The binder, a nanobody, covered a surface of Immunity protein 50 from Actinomycetes formed by the N-terminal loop, the helical stretch after it and neighbouring strands.

Target: MSEQGWRELTPETIPALLSVVECGDGCIRELTLRSTYGPDAAQSASVVIDVQHASEPGWVQLTIELRGLVHRKIVDIDTFSWVMLDQPQVVRDEAGLLHLDLDPTGEIRTPADMTQHSHVYLAARQLRWRLDPLPAS

Starting binder: QVQLVQSGGGLVQAGGSLRLSCAASVRDGIIDLMGWYRQAPGKQRELVADISDDGSATYADSGKGRFTISRDNAKNTVYLQMNRLKPEDTAVYYCHAFVDNDDWESAWGQGTQVTVSS

Folding the sequences together gives this model.
């Protein structure tokens, strides 16, 4: 698949992502957390995942960028695999914060459930995603 | 800020056609992605089609082969041509835009009803 521009990731727009990729058996390759200090102090994140196309053979690189990061839970212990078991989930809370679960079990989780059970959970004010071809090697 | 104004829609018999339009205004930045979603009563909003500023389009399976998305970048306007309409296409159709600028702005149109009678 060719590169496409950035797309918003919200509970209302996630169907666009799910229509083009299958994230089960996807591999989280990179997770980057960034912090800045000063008058524009902010936290952001970027996640790069190798995923399969939804309706044709092949792999593509999914990048999710997060701006205004408020919560992060990343549990990397000996028994945790960086392979996703199911499609990601995003939920908006009453304050408008977006909660992203990259370790979902298929059932819809609340933010409290994500905090309790997910190994890769991020919450931020804005999320966006893009697909790119896998890098040549 | 991005503002979206939709036009088109209405009542049509099965097998008929409709064309939806959505005009966008933005003060600065390039509208990277424009598209159409729909929502039937009691259902979640679902993608119909989207199109990037370079003309690359994505279609959901439900309308593939019957619907065509197109874009006029000079007018910041997106169109959805819907042919061979079915009663299952009855929904409120929403235009969506995402702007790749410093604020990651997005907007939804006001919605337009499409009703397909059998």
């Amino acid at each position: 698949m060719s590169e496409q521009g950035w797309r918003e990731l919200t509970p209302e727009t996630i169907p666009a992502l799910l229509s083009v990729v299958e994230c089960g058996d996807g591999c989280i390759r990179e997770l980057t957390l960034r912090s800045t200090y000063g008058p524009d102090a902010a936290q952001s994140a970027s996640v790069v995942i190798d995923v399969q196309h939804a309706s044709e053979p092949g792999w593509v690189q999914l990048t999710i960028e997060l701006r205004g990061l408020v919560h992060r839970k990343i549990v990397d212990i000996d028994t945790f695999s960086w392979v996703m078991l199911d499609q990601p989930q995003v939920v908006r809370d009453e304050a408008g914060l977006l909660h992203l679960d990259l370790d979902p079990t298929g059932e819809i989780r609340t933010p409290a459930d994500m905090t309790q059970h997910s190994h890769v959970y991020l919450a931020a004010r804005q999320l966006r995603w893009r697909l790119d071809p896998l890098p040549a090697s | 800020q991005v503002q979206l104004v939709q036009s088109g829609g209405g009542l049509v018999q099965a097998g008929g056609s409709l064309r939806l339009s959505c005009a966008a205004s933005v003060r600065d930045g390039i509208i990277d992605l424009m598209g159409w979603y729909r929502q039937a009563p009691g259902k979640q909003r679902e993608l119909v089609a989207d199109i990037s500023d370079d003309g690359s389009a994505t279609y959901a399976d439900s309308g593939k082969g019957r619907f065509t998305i197109s874009r006029d970048n000079a007018k910041n306007t997106v169109y959805l041509q819907m042919n061979r309409l079915k009663p299952e296409d009855t929904a409120v159709y929403y235009c969506h835009a995402f702007v790749d600028n410093d604020d990651w702005e997005s907007a939804w149109g006001q919605g337009t009803q499409v009703t397909v009678s059998s």

Numbering runs sequentially along each chain, not by an antibody scheme. All structures and outcomes here were computed, not measured. Each design was compared with the baseline, the best binder up to that point.

## Design 1

Binder Asp32→Tyr altered a CDR1 residue grazing target Trp6, and Asp50→Lys a CDR2 salt bridge to target Arg7. The model suggested far lower affinity and gave no reliable pose. Lysine may have repelled the arginine, although neither change was isolated.

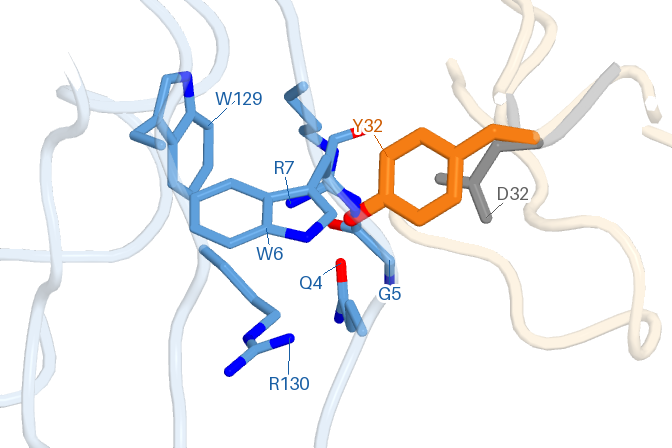
Asp32→Tyr overlaid on the baseline pose near target Trp6 and Arg7, with the old side chain gray, the new orange and target residues blue. The close-ups each come from a single predicted structure, whose polar contacts are dashed; the text goes by what most predictions agree on, which may be fewer bonds.

## Design 2

Phe98→Thr, Asp102→Asn and Trp104→Val all fell in CDR3. Phe98 had rested against target Trp6, Glu8 and Arg128, Asp102 had made a backbone hydrogen bond to target Arg67, and Trp104 had covered the strands. Predicted binding was greatly diminished, with no dependable pose. Shrinking both aromatics probably cost packing.

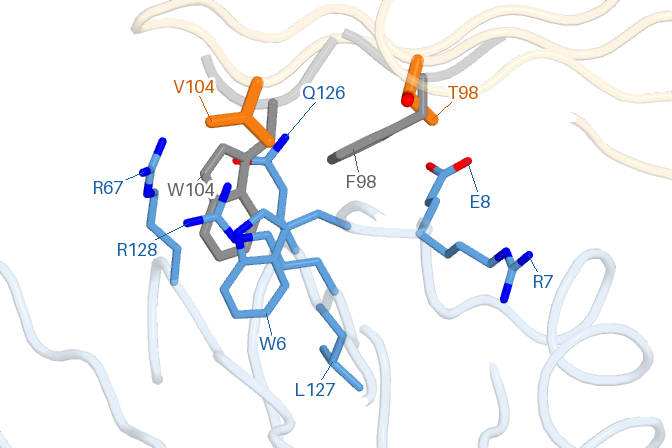
Trp104→Val and Phe98→Thr overlaid on the baseline pose near target Trp6, Arg67 and Arg128.

## Design 3

Asp32→Tyr and Phe98→Tyr, both beside target Trp6, joined Ser106→Asn, at a CDR3 serine hydrogen-bonded to target Glu8. Together they sharply reduced predicted binding and left the pose uncertain. Each added bulk, so crowding was possible.

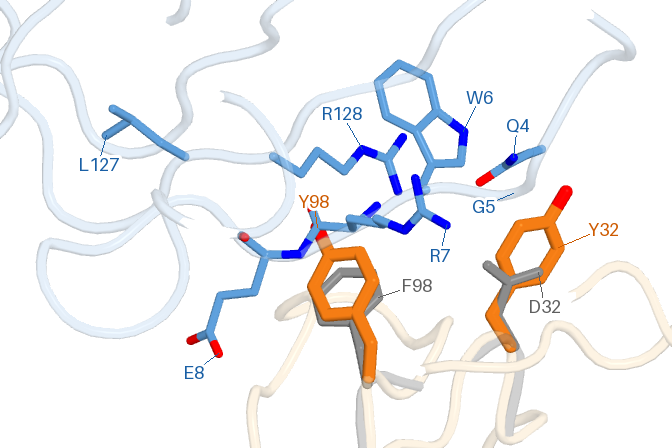
Phe98→Tyr and Asp32→Tyr overlaid on the baseline pose near target Trp6, Arg7 and Glu8.

## Design 4

Phe98→Arg, Asp102→Asn and Ser106→Arg altered contacts with target Trp6, Arg67 and Glu8, respectively. Predicted affinity trailed the baseline badly, and no credible complex emerged. Added positive charge may have suited this arginine-rich surface poorly.

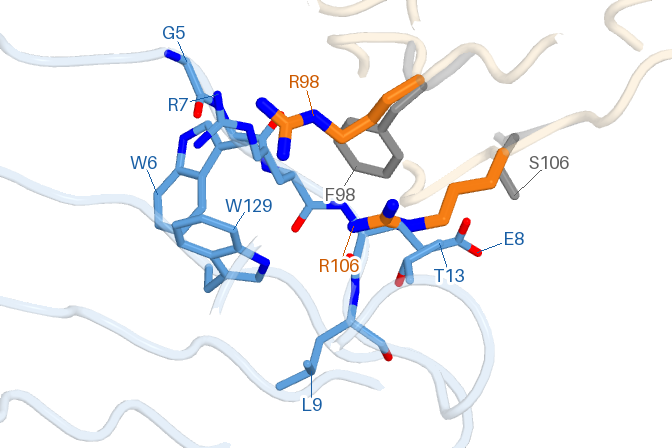
Phe98→Arg and Ser106→Arg overlaid on the baseline pose near target Trp6, Arg7 and Glu8.

## Design 5

Asp50→Trp and Ser106→Arg replaced the partners of target Arg7 and Glu8. The model suggested much weaker binding, without a settled pose. Either large side chain might have been hard to accommodate.

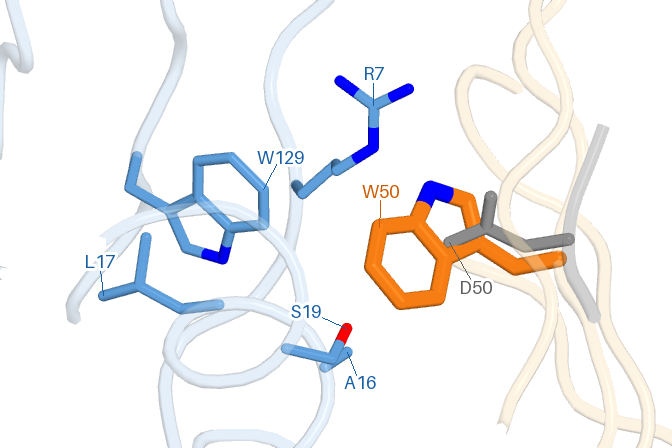
Asp50→Trp near target Arg7 and Ala16.

## Design 6

Phe98→Arg and Ser106→Gln changed two residues touching target Glu8. Predicted binding was heavily diminished and the pose unreliable. Both newcomers could in principle bond to glutamate, but perhaps lacked the right shape.

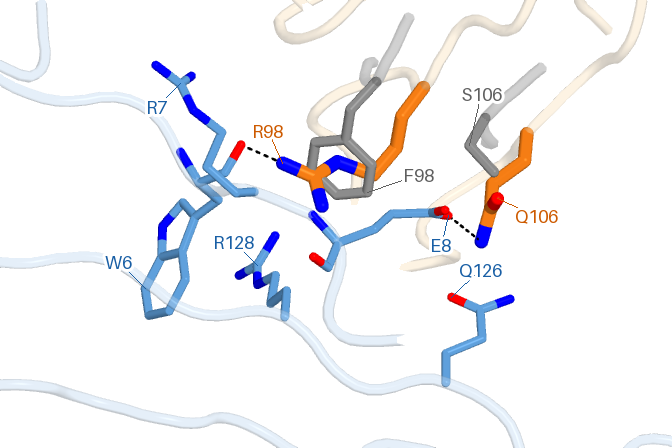
Phe98→Arg and Ser106→Gln near target Trp6, Glu8 and Arg128.

## Design 7

Asp50→Tyr replaced the salt-bridge partner of target Arg7, and Asp102→Gln the residue bonded through backbone to target Arg67. The pair boosted predicted binding and became the baseline.

Tyr50 lay against target Arg7 and Ala16, while Gln102 kept the backbone bond. Binder Phe98 gained contact with Arg7, and Leu47 with target Pro15, although Thr58 lost its hydrogen bond to Arg7. Aromatic rings pack well against arginine, which may have outweighed the lost salt bridge, but the two changes were not separated.

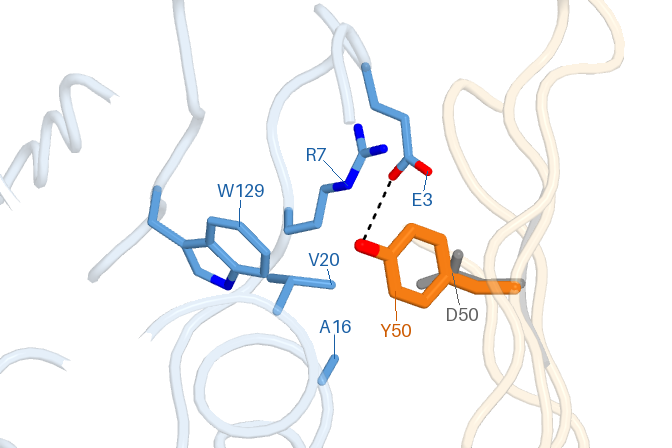
Asp50→Tyr near target Arg7 and Ala16.

## Design 8

Asp103→Ser shortened a CDR3 residue with a backbone hydrogen bond to target Gln126. Predicted affinity exceeded that of the baseline, and the change was carried forward.

Ser103 made backbone bonds to both Gln126 and target Arg67, and the pose shifted. Binder Asp32 formed a salt bridge with target Arg7, and Phe98 reached target Thr13 and Ala16. Binder Tyr37 and Leu47 left those helical residues, and His96 lost its bond to target Glu8. The gain may have reflected this reseating more than serine itself.

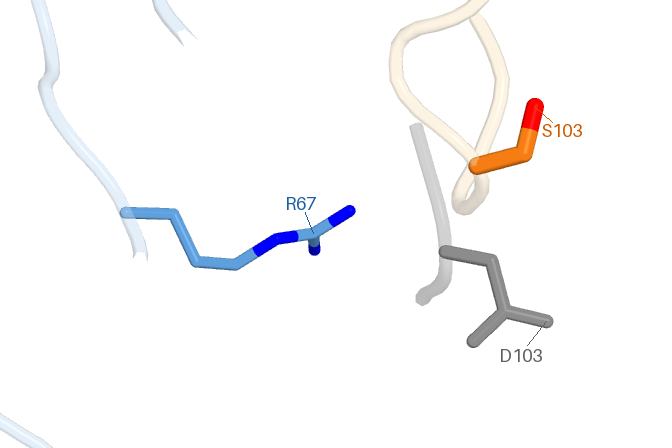
Asp103→Ser beside target Arg67.

## Design 9

Ser106→Lys lengthened a residue that now held target Glu8 through side-chain and backbone hydrogen bonds. The model suggested far lower affinity, with no trustworthy pose. Despite its complementary charge, lysine was probably too long for so close a contact.

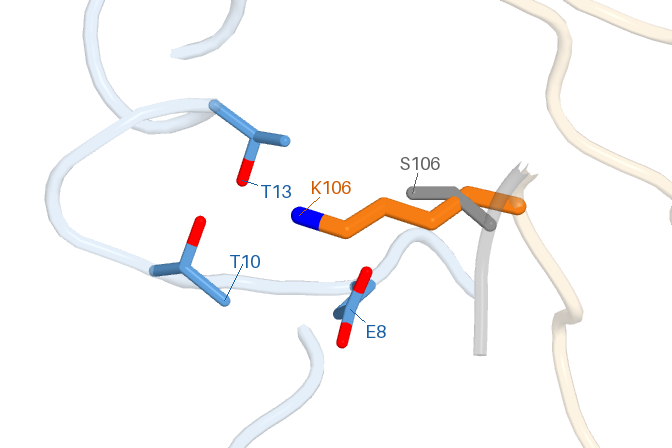
Ser106→Lys overlaid on the baseline pose near target Glu8 and Thr13.

## Design 10

Phe98→Ile, Ser103→Thr and Ser106→Tyr altered contacts with the target's loop and helix, its strands, and its Glu8, respectively. Predicted binding was greatly diminished and the pose unresolved. Losing the flat ring or crowding Glu8 could each have contributed.

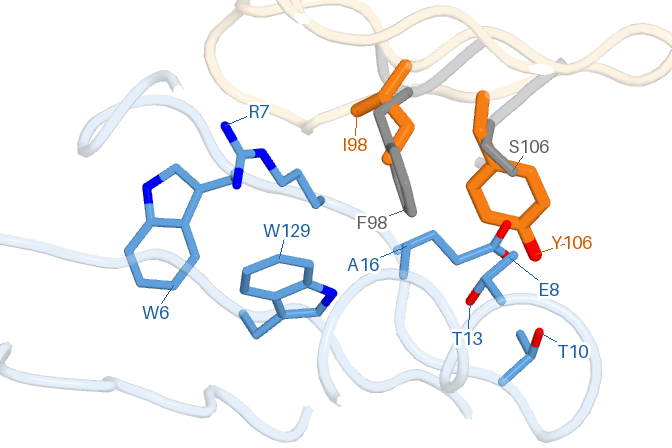
Phe98→Ile and Ser106→Tyr overlaid on the baseline pose near target Arg7, Glu8 and Thr13.

## Design 11

Ser106→Asp put an acid in place of the hydroxyl bonded to target Glu8. It steeply reduced predicted binding, leaving no convincing pose. Repulsion was plausible, but since lysine had also fared badly, the site apparently preferred a small, neutral hydrogen-bond donor.

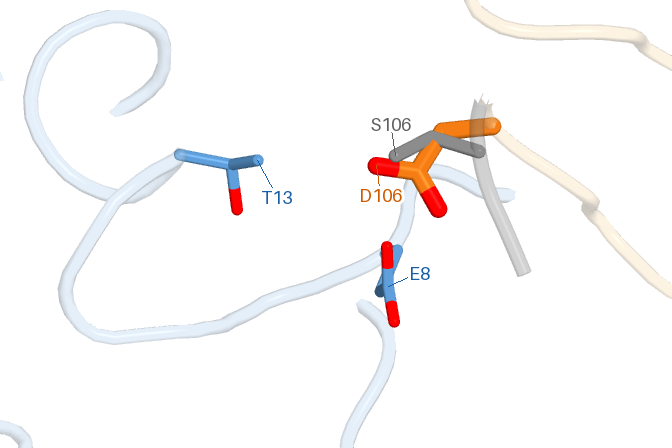
Ser106→Asp overlaid on the baseline pose near target Glu8 and Thr13.

## Design 12

Tyr50→Asp, Thr58→Leu and Phe98→Arg replaced residues lying against target Ala16, Ser19 and the Arg7 region, respectively. Predicted affinity trailed the baseline by far, and the binder could not be placed reliably. Exchanging two rings for charges probably disrupted packing.

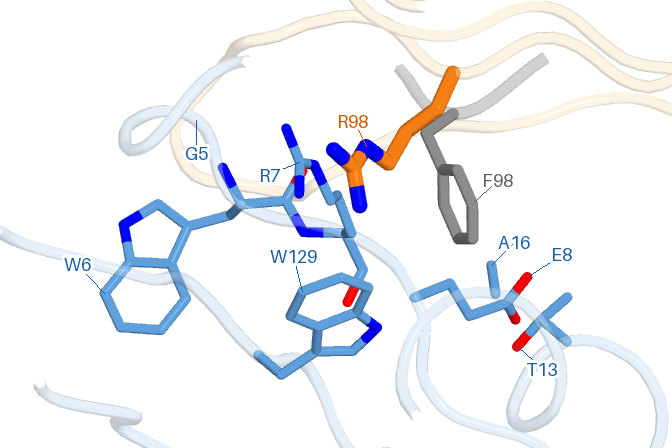
Phe98→Arg overlaid on the baseline pose near target Arg7, Glu8 and Ala16.

## Design 13

Phe98→Tyr added only a hydroxyl to the ring touching target Arg7, Glu8, Thr13 and Ala16. The model suggested much lower affinity and offered no firm pose. With the change isolated, the likely reading was a snug site lacking room or a partner for that hydroxyl.

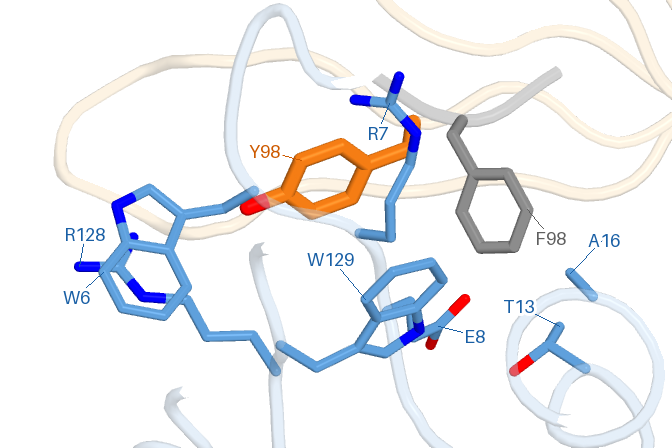
Phe98→Tyr near target Arg7, Glu8, Thr13 and Ala16.

## Design 14

Asp32→Asn neutralized the partner of target Arg7, Leu33→Phe enlarged a CDR1 residue touching target Met1 and Arg7, and Ser103→Asp restored the original residue beside the strands. Predicted binding was enhanced, and all three entered the baseline.

Asn32 rested on target Gly5, Phe33 spread across target Glu3, Gln4, Gly5 and Arg7, and Asp103 kept only the backbone bond to target Gln126. Binder Tyr37 regained target Thr13, and His96 target Glu8. Phe98 returned from the helix to target Trp6, while Ser106 lost its backbone bond. Broader coverage of the N-terminal loop may have helped, though no single change could be credited.

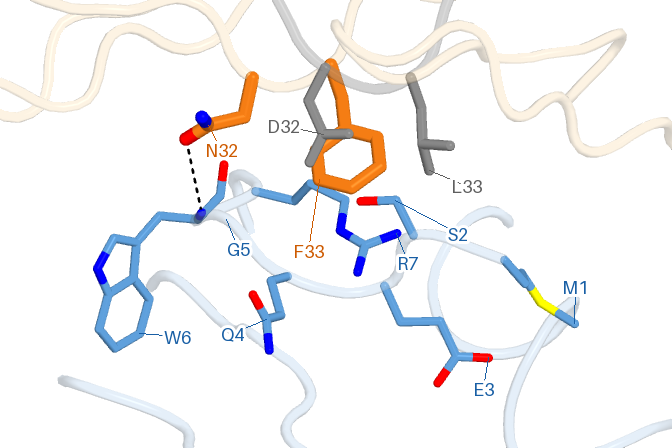
Leu33→Phe and Asp32→Asn along target Glu3, Gln4, Gly5 and Arg7.

## Design 15

Thr58→Asn changed a CDR2 residue that only brushed target Ser19 and Val20. It reduced predicted binding and was not kept. Asn58 remained just as peripheral, so local contacts did not explain the decline. Elsewhere, binder Tyr37 traded target Thr13 for Glu12 and Pro15, Phe33 left target Gly5, and His96 lost its bond to target Glu8, hinting at an indirect effect.

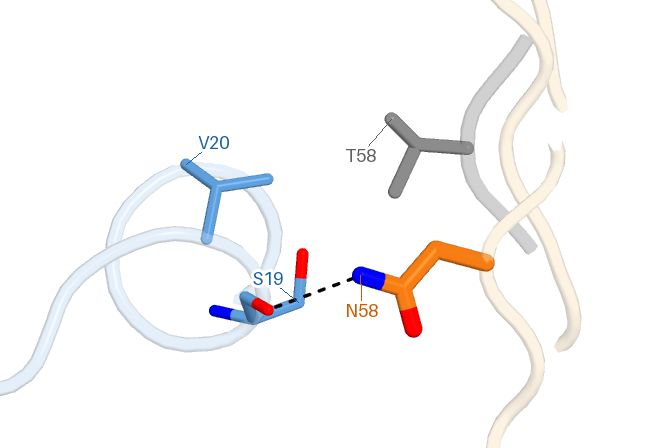
Thr58→Asn near target Ser19 and Val20.

## Design 16

Asn32→His introduced a ring at the residue resting on target Gly5. Predicted affinity roughly equalled that of the baseline, which was retained. Histidine made the same contact, suggesting that either neutral polar residue could serve.

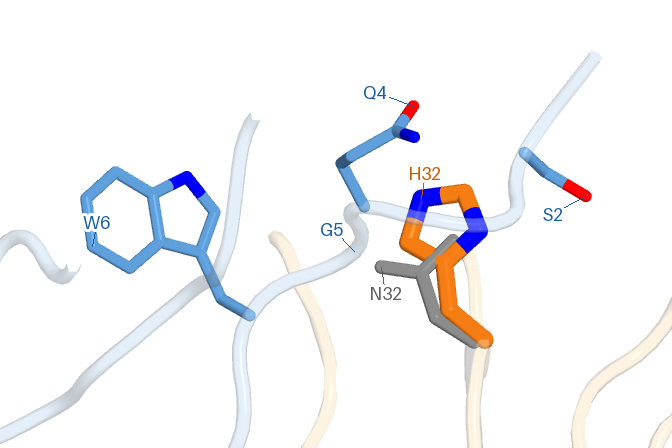
Asn32→His near target Gly5 and Trp6.

## What the predictions favored

Design 14 was the best overall, with a confidently modelled interface and predicted binding far above the start. Its net changes were Asp32→Asn, Leu33→Phe, Asp50→Tyr and Asp102→Gln.

Final binder: QVQLVQSGGGLVQAGGSLRLSCAASVRDGIINFMGWYRQAPGKQRELVAYISDDGSATYADSGKGRFTISRDNAKNTVYLQMNRLKPEDTAVYYCHAFVDNQDWESAWGQGTQVTVSS

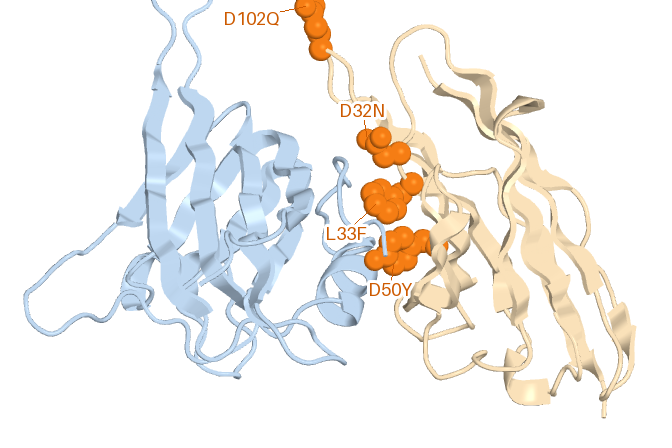
The final complex, with the target pale blue, the binder pale orange and side chains differing from the start as orange spheres.

The predictions favored aromatic rings around target Arg7: binder Phe33 along the N-terminal loop, Tyr50 hydrogen-bonding to Arg7 while covering Ala16, and Phe98 against Trp6, Glu8 and Arg128. Target Glu8 was best served by the small Ser106, alongside His96. On the strands, binder Trp104 supplied broad packing, Asp100 paired with target Arg128, and positions 102 and 103 bonded through backbone, perhaps explaining their tolerance of change. Framework Tyr37, Leu47 and Trp108 covered the helix.

The changes to avoid were replacing Phe98, even with tyrosine, placing a larger or charged residue at 106, and, less severely, asparagine at 58. Shrinking Trp104 and placing lysine or tryptophan at 50 were also suspect, though tested only in combination.